# Side-chain replacements in a minibinder against pyruvate formate-lyase activating enzyme

Target, bacterial pyruvate formate-lyase activating enzyme: MGKAIGEISVIQRYATKDGPGIRSTVFFRGCNLICKWCANPELLSSEKKILSFENKCRRCGACTRACPEHAITMGGKAAVIDREKCVVCGTCVEVCPYDAYEMLGTQVTPEELCEKLVRDKDFYDHSGGGVTFSGGEAALQGEFIIETSKLLRDRGIATALDTAGHLAWEKLMPVVQAVDLVLYDIKAIDTQVHERYTGVANGLILENAKKIAEMGKDMIIRMIVVNGINDSPEEIENRLSFIKALGQSVIKVDILNYHNLGEGKYKSLGMPYGLADTLPCPDETMQHILKRAKELGLPAVIES

Starting minibinder: MPKELIKEFLEYARKFNNTEDPEEQKEIIEEMEEILEELEAKDPEEFSESEKSEFELAKIFFEVLLKKKNQ

Structure prediction before any mutation:
């Protein structure tokens, strides 16, 4: 009997970049990191929010007329939410005929979530996929994930935990034990670099990576490279060496080039984007990193 | 342009999920099939390792989708 309640934002169906095969990715709300390159900034808080998608807006004015707080005005390209006036009622989501708005903040039981996820089992089975628990920091909702993982396993569905690993081991370990696979971010080895751009030191994260590997749990390491931030030759070599030392638990290394993946979502939430001036790493740099990873015997790819 | 075609394919997959209208579903399936045909016709050297993997998953997705639609 599940007693935990999950705080989720969205279930992304048919995900191909959140673990092997075709997966459903559950995006949990809440994160204890403040990464400047976060692809999912809407998940940094557990508060309900309205996402606004300018590219879908047709400027019809339905939302402006319907908003009970008069928080929406028509801007130059699209409707604009005054976030100080908005009370997150969801009226704009309901009235927009073009799906320019989305409500974040849904509570579910493990049973309810499992039933939604089972609907795509055929896709998981044929592709070697399953369910990925992701978001801000999914492991902050560890009890819910443990219960949900048991239900999914009973249905023959594989699970993965996507975590930055910034939790006490006693909190993280049971969640790691409950899933089949861990997707793990190694954002920097230099503690000052890590803290400057994530808000936390990396000692706990690096130690937890070692402990997960010592358990023999399969890991996919995600190595994000941000031009001018964590891309010095020394930082790259140190990260690759650290990942190599984790050993055979590392079944894949995804090398990711930063290219403002979350900037659009920051705009949708009305938030400033801290890396607006940062350009992607040159292709030559990314190919050099891949070459070095392969020379160390790592199962690395550049994830486009 | 494998990356752009794969992205477009995934967008259609999500649109299929958001509609129950049989005519719209048929149109979406036709668009997805055209994208897969275009990807199949490309020189393999145009694909990165990541893109090759995604293309294989897109083909699996489409096969499963058609089986479910026909059942």
């Amino acid at each position: 009997m599940g007693k935990a309640i999950g705080e989720i934002s969205v279930i992304q169906r048919y995900a191909t970049k959140d673990g092997p095969g075709i997966r459903s990715t559950v995006f949990f709300r809440g994160c204890n990191l403040i990464c400047k390159w976060c692809a999912n900034p809407e998940l940094l808080s557990s508060e309900k929010k309205i996402l606004s998608f300018e590219n879908k807006c047709r400027r019809c004015g339905a939302c402006t007329r319907a908003c009970p707080e008069h928080a929406i005005t028509m801007g130059g390209k699209a409707a604009v939410i005054d976030r100080e006036k908005c009370v997150v009622c969801g009226t704009c989501v309901e009235v927009c005929p073009y799906d320019a708005y989305e409500m974040l903040g849904t509570q579910v039981t493990p049973e309810e979530l499992c039933e939604k996820l089972v609907r795509d089992k055929d896709f998981y089975d044929h592709s070697g996929g399953g369910v990925t628990f992701s978001g801000g920091e999914a492991a902050l909702q560890g009890e819910f994930i443990i219960e949900t993982s048991k239900l999914l396993r009973d249905r023959g569905i594989a699970t993965a935990l996507d975590t930055a690993g910034h939790l006490a081991w006693e909190k993280l370990m049971p969640v790691v034990q409950a899933v089949d696979l861990v997707l793990y971010d190694i954002k920097a080895i230099d503690t000052q670099v890590h803290e400057r751009y994530t808000g936390v030191a990396n000692g706990l994260i690096l130690e937890n990576a070692k402990k997960i590997a010592e358990m023999g749990k399969d890991m996919i390491i995600r190595m994000i490279v941000v031009n001018g931030i964590n891309d010095s030759p020394e930082e790259i070599e140190n990260r690759l060496s650290f990942i190599k030392a984790l050993g055979q638990s590392v079944i894949k290394v995804d090398i990711l080039n930063y290219h403002n993946l979350g900037e659009g979502k920051y705009k949708s939430l009305g938030m400033p984007y801290g890396l607006a001036d940062t350009l992607p790493c040159p292709d030559e740099t990314m190919q050099h990193i891949l070459k070095r990873a392969k020379e160390l015997g790592l199962p690395a790819v550049i994830e486009s | 342009m494998p990356k752009e075609l794969i992205k477009e394919f995934l967008e259609y997959a999500r649109k299929f999920n958001n509609t129950e209208d049989p005519e719209e579903q048929k149109e979406i399936i036709e668009e997805m099939e055209e994208i897969l045909e275009e990807l199949e016709a490309k020189d393999p050297e145009e694909f990165s390792e990541s893109e090759k993997s995604e293309f294989e998953l897109a083909k699996i997705f489409f096969e499963v989708l058609l089986k479910k639609k026909n059942q």

All structures and outcomes described here are computed predictions, not experimental measurements.

(1) The candidate K7E/E54Q is compared with the starting design, the initial reference. Binder Lys7 in helix 1 has no steady target contact, while Glu54 in helix 3 hydrogen-bonds to target Thr16 and lies near target Glu303. Predicted affinity increases, and this candidate becomes the reference. Gln54 hydrogen-bonds to both the side chain and backbone of Thr16 and rests against target Lys17, whereas Glu7 finds no partner. Relief of repulsion from Glu303 is a plausible cause, although the two replacements are not separated.

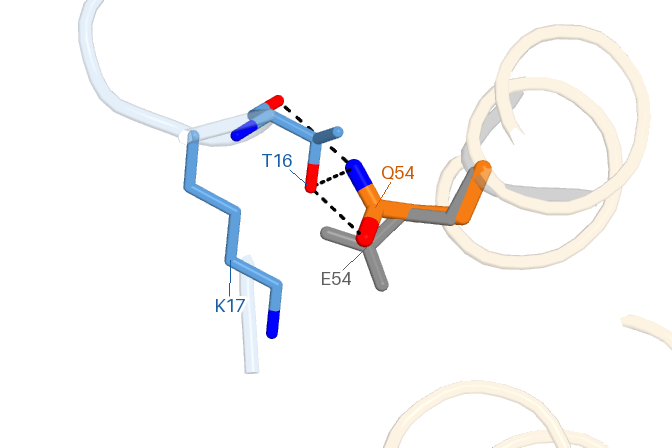
E54Q beside target Thr16 and Lys17, with the old side chain gray, the new one orange and target residues blue. Each close-up shows one of several predicted models, with close polar atoms joined by dashes; some don't hold up in repeat predictions, and the text doesn't count them.

(2) L65R/K68A alters the end of helix 3, where binder Leu65 grazes target Phe123, and Lys68 lies against that ring while forming a salt bridge with target Asp122. The candidate is expected to be a much weaker binder and is dropped. It cannot be placed on the target with confidence. Losing the salt bridge and putting a charge beside an aromatic patch may both contribute.

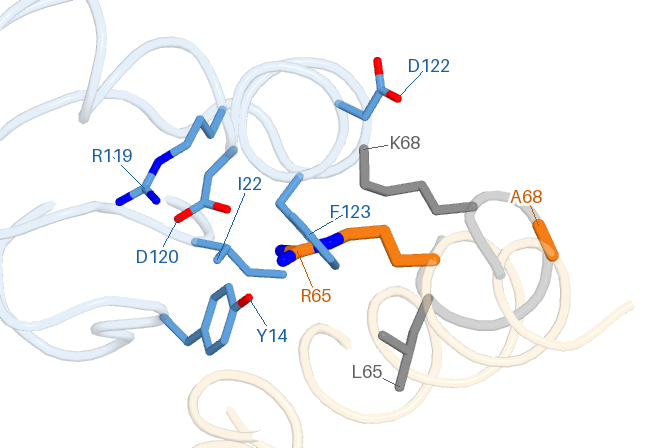
L65R/K68A laid onto the reference pose, near target residues including Asp122 and Phe123.

(3) N17Y replaces binder Asn17 in helix 1, which touches and hydrogen-bonds to target Tyr14. The modelled interface improves, and Tyr17 is carried into the reference. Its ring reaches target Arg13, Tyr14, Asp120 and Phe123. Binder Phe9 and Leu10 also meet Tyr14, and binder Arg14 gains a hydrogen bond to target Gln12. This broader engagement of helix 1 appears to outweigh losing the salt bridge from binder Glu49 to target Lys294 and the contact of binder Gln54 with target Lys17.

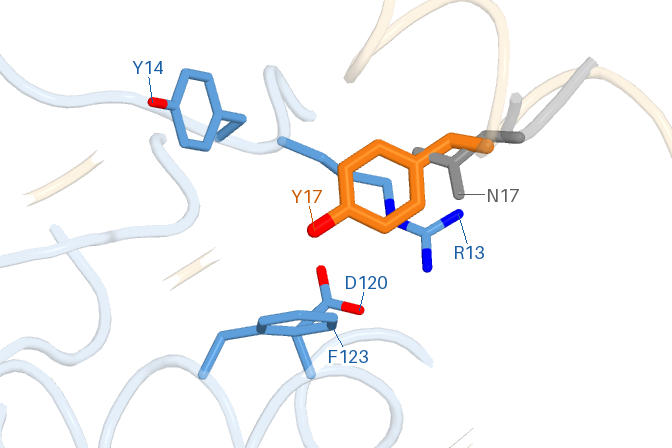
N17Y among target Arg13, Tyr14, Asp120 and Phe123.

(4) E31K/E56N changes binder Glu31 in helix 2 and Glu56 in helix 3, neither in steady contact with the target. Predicted affinity is essentially unchanged, and the reference stands. The new side chains also stay clear of the target, which probably explains why the shift in charge matters little.

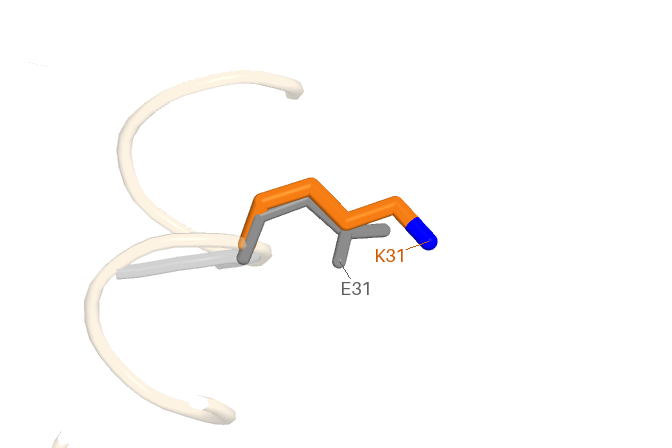
E31K, with no target residue close enough to draw.

(5) In E33K/F61H, binder Glu33 of helix 2 has no lasting target contact, whereas Phe61 of helix 3 sits among target Tyr14, Ile22 and Phe123. The candidate is predicted to bind more weakly and is not retained. His61 loses Ile22, and binder Phe9, Leu10 and Ala13 part from Tyr14. The smaller, more polar ring probably suits this hydrophobic site less well, though this pair alone cannot assign the cause.

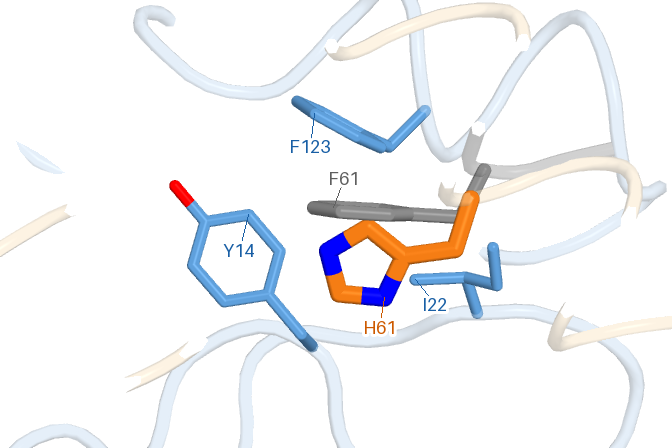
F61H, from E33K/F61H, with target Tyr14, Ile22 and Phe123.

(6) S50E/I60V changes binder Ser50, hydrogen-bonded to target Glu303, and Ile60, which lies against target His126 and Ser127; both belong to helix 3. The modelled interface deteriorates, so the reference is kept. Glu50 gains a salt bridge to target Lys17 and a hydrogen bond to the backbone of target Ser304, but brings its negative charge close to Glu303. Val60 keeps the same partners. Charge repulsion, reduced hydrophobic bulk or both could account for the loss.

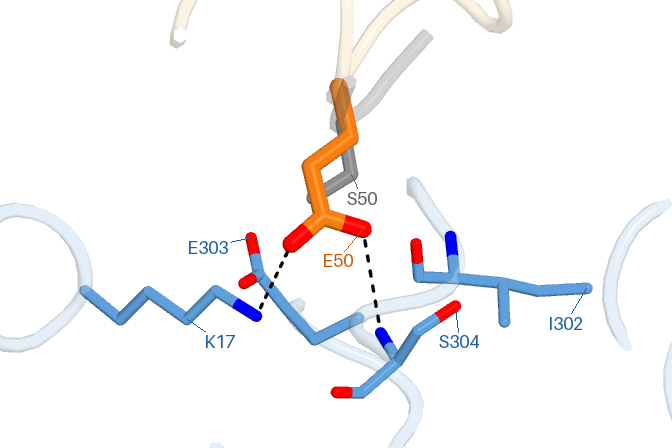
S50E near target Lys17, Ile302, Glu303 and Ser304.

(7) F61H alone replaces the binder ring that contacts target Tyr14, Ile22 and Phe123. Predicted affinity decreases sharply, and Phe61 stays. His61 still reaches all three, but binder Phe9, Leu10 and Ala13 again lose Tyr14, and a restored salt bridge from binder Glu49 to target Lys294 does not compensate. Histidine is thus damaging by itself in the model, perhaps because its polarity unsettles the cluster around Tyr14. The contacts do not explain why the loss is larger without E33K.

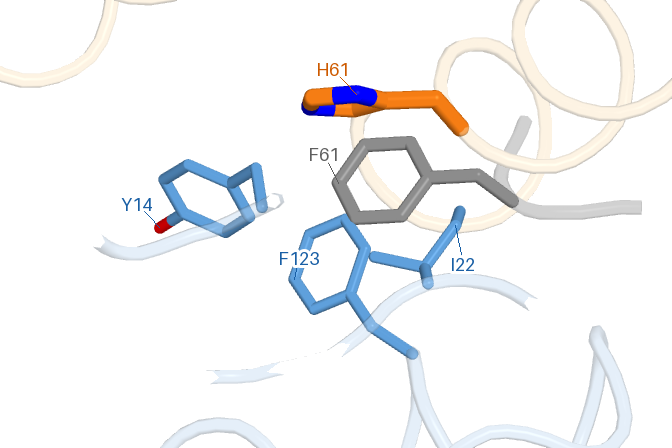
F61H alone, with target Tyr14, Ile22 and Phe123.

(8) E51L replaces binder Glu51, early in helix 3, which only brushes target Ser304. The replacement is predicted to be tolerated, without advantage, and is not adopted. Leu51 settles against Ser304, and binder Ser48 and Ser50 form hydrogen bonds to that residue, while Ser50 gives up its bond to target Glu303. These peripheral gains and losses may roughly cancel.

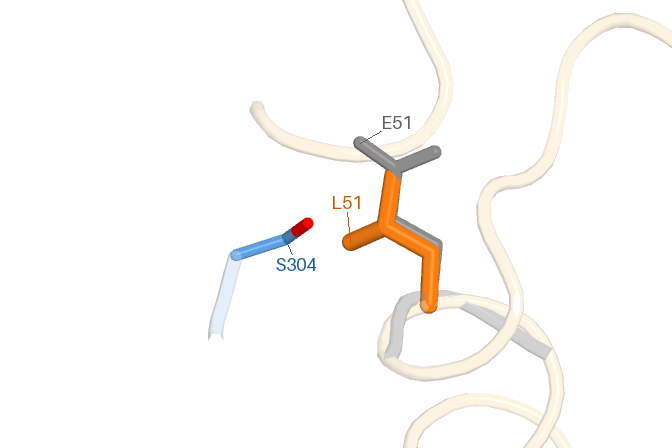
E51L next to target Ser304.

(9) E31K by itself reverses the charge of binder Glu31, which lies outside the interface in helix 2. The candidate is expected to bind about as well as the reference, which remains in place. Lys31 finds no target partner, and renewed contact between binder Gln54 and target Lys17 brings no evident benefit.

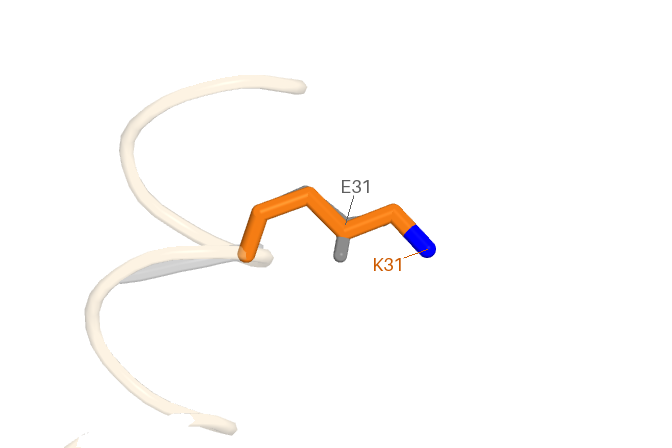
E31K alone, with no target residue near enough to show.

(10) K69V replaces binder Lys69, at the end of helix 3 and without a steady target partner. The modelled interface neither improves nor deteriorates, and Lys69 is retained. Val69 is equally uninvolved, suggesting that this position contributes little despite adjoining the salt-bridging Lys68.

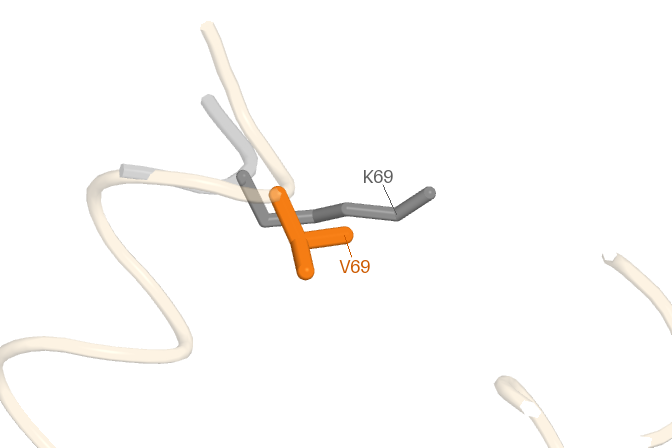
K69V, with no target residue within drawing range.

(11) E49Y puts an aromatic ring in place of binder Glu49, which touches target Val301 from the start of helix 3. Predicted affinity holds level, and the reference is unchanged. Tyr49 likewise contacts only Val301, so the larger side chain seems to find nothing further to engage.

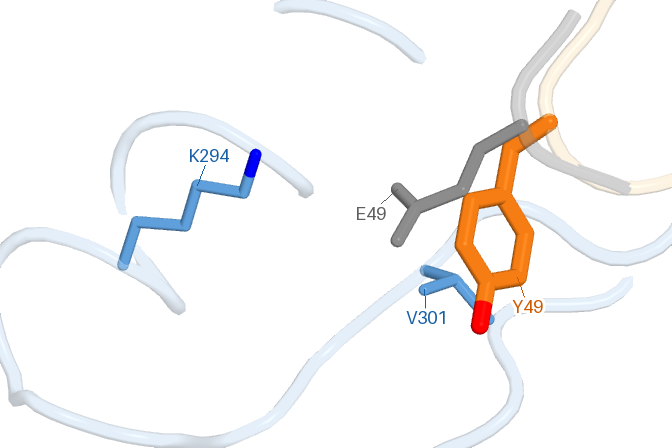
E49Y with target Lys294 and Val301.

(12) F61M/V64A alters adjacent turns of helix 3. Binder Phe61 contacts target Tyr14, Ile22 and Phe123, and binder Val64 contacts target Asp122, Phe123 and His126. The pair is predicted to be severely damaging and is discarded. No reliable binding pose emerges. Exchanging a flat ring for a flexible chain while shortening valine probably erodes the hydrophobic surface around Phe123, but the share of each replacement is unknown.

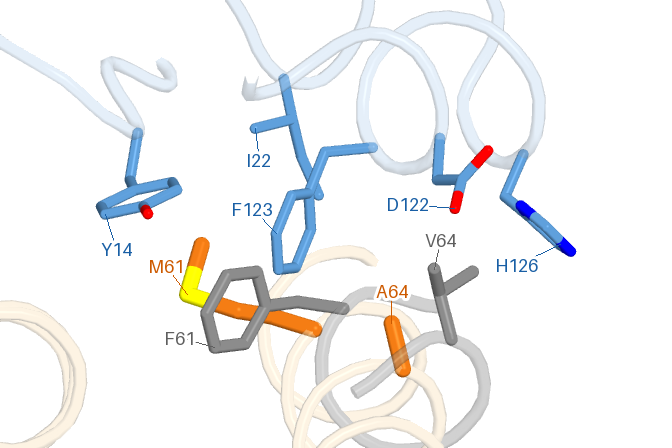
F61M/V64A with target Tyr14, Ile22, Asp122, Phe123 and His126.

(13) A13T/K68R changes binder Ala13 in helix 1, which touches target Tyr14, and binder Lys68, the partner of target Asp122 and Phe123. Predicted binding is about as tight as before, and neither replacement is kept. Thr13 maintains its contact. Arg68 keeps both partners and adds a salt bridge to target Asp120 and a hydrogen bond to the backbone of target Arg119, but approaches the positive charge of target Arg13. That repulsion, and the loss of hydrogen bonds from binder Arg14 to target Gln12 and Tyr14, may offset the gains.

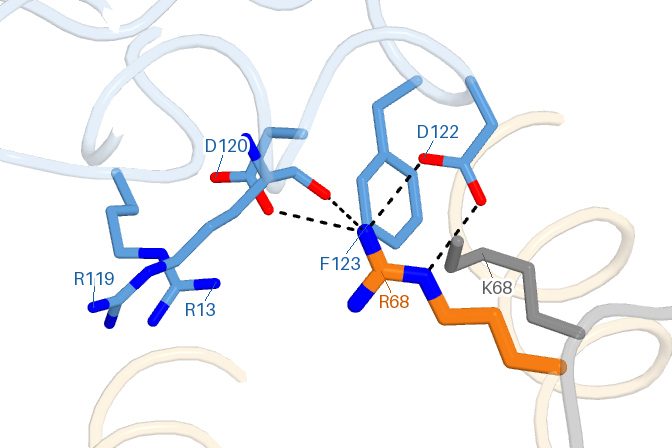
K68R among target Arg13, Arg119, Asp120, Asp122 and Phe123.

(14) Y17W enlarges binder Tyr17, which spans target Arg13, Tyr14, Asp120 and Phe123. The candidate is expected to be a comparable binder, and the reference keeps tyrosine. Trp17 contacts only Arg13 and Phe123, suggesting that a large aromatic ring against these residues supplies much of what the position offers.

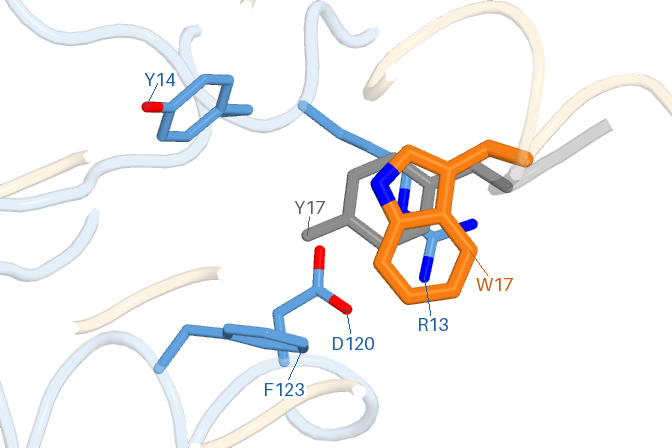
Y17W beside target Arg13, Tyr14, Asp120 and Phe123.

(15) L57V/K67E falls in helix 3, where binder Leu57 nestles against target Thr16, Gly21 and Ile22, and binder Lys67 makes marginal contact with target His126. The candidate is predicted to bind far more weakly and is set aside. Its placement is too uncertain for contacts to be assigned. The shorter, beta-branched valine may fail to reach the surface around Gly21, although the charge reversal at position 67 could also contribute.

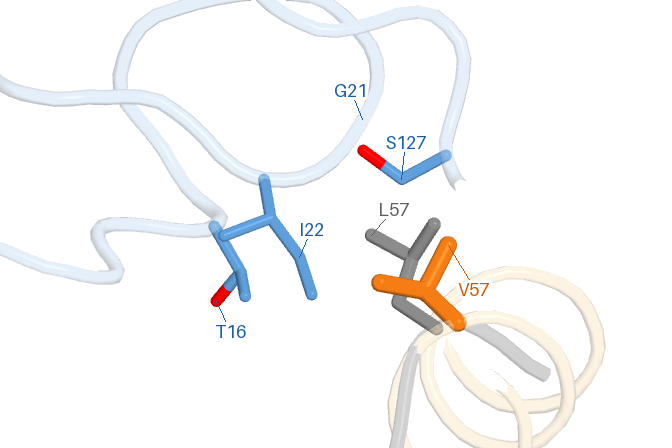
L57V with target Thr16, Gly21, Ile22 and Ser127.

(16) F9L/E51Y replaces binder Phe9, which meets target Tyr14 from helix 1, and binder Glu51, which lightly touches target Ser304. The modelled interface deteriorates markedly, leaving the reference as it is. Tyr51 lies against Ser304, but Leu9 has no steady contact, binder Leu10 and Ala13 lose Tyr14, and binder Arg14 loses its hydrogen bond to target Gln12. This pattern suggests that Phe9 helps seat helix 1, though an effect of Tyr51 cannot be excluded.

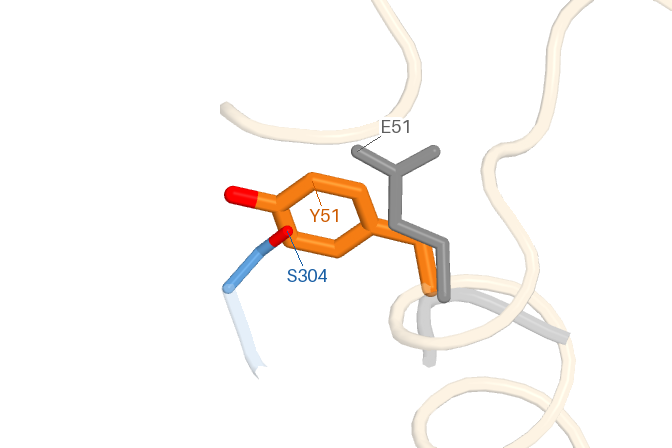
E51Y next to target Ser304.

The best design overall is candidate 3, which carries K7E/N17Y/E54Q. It has a confidently modelled interface and is predicted to bind much more tightly than the starting design.

Final sequence: MPKELIEEFLEYARKFYNTEDPEEQKEIIEEMEEILEELEAKDPEEFSESEKSQFELAKIFFEVLLKKKNQ

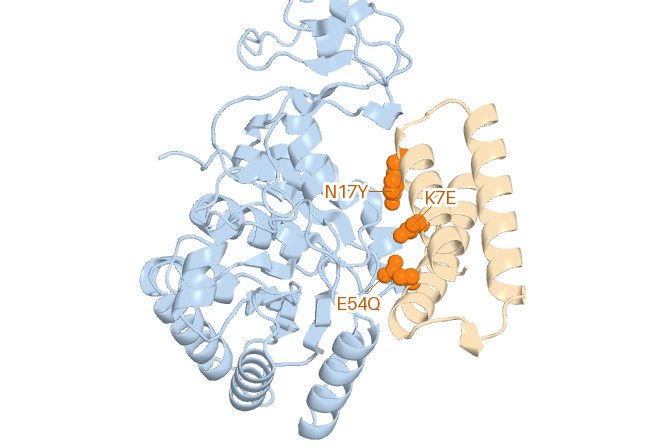
The final complex, with the target pale blue, the binder pale orange and side chains that differ from the start as orange spheres.

The predictions favor a binder that covers target Tyr14, Ile22 and Phe123 with hydrophobic side chains from helices 1 and 3. On helix 3, binder Phe61 is central, flanked by aliphatic Leu57, Ile60, Val64 and Leu65. On helix 1, position 17 is best served by a large aromatic residue, tyrosine or tryptophan, while Phe9, Leu10 and Ala13 gather around target Tyr14. At the polar margins, the favored arrangement has neutral hydrogen-bonding residues near target Glu303, as with binder Ser50 and Gln54, and lysine or arginine at binder position 68 facing target Asp122.

The predictions argue most directly against histidine at binder position 61. From paired replacements, they also caution against shrinking the hydrophobic interface residues, placing an acid near target Glu303, or charging position 65 while removing the salt bridge at 68. The replacements tried at binder positions 31, 49, 56 and 69, and leucine at 51, are predicted to be tolerated without benefit, and added contacts at the margins do not by themselves ensure higher predicted affinity.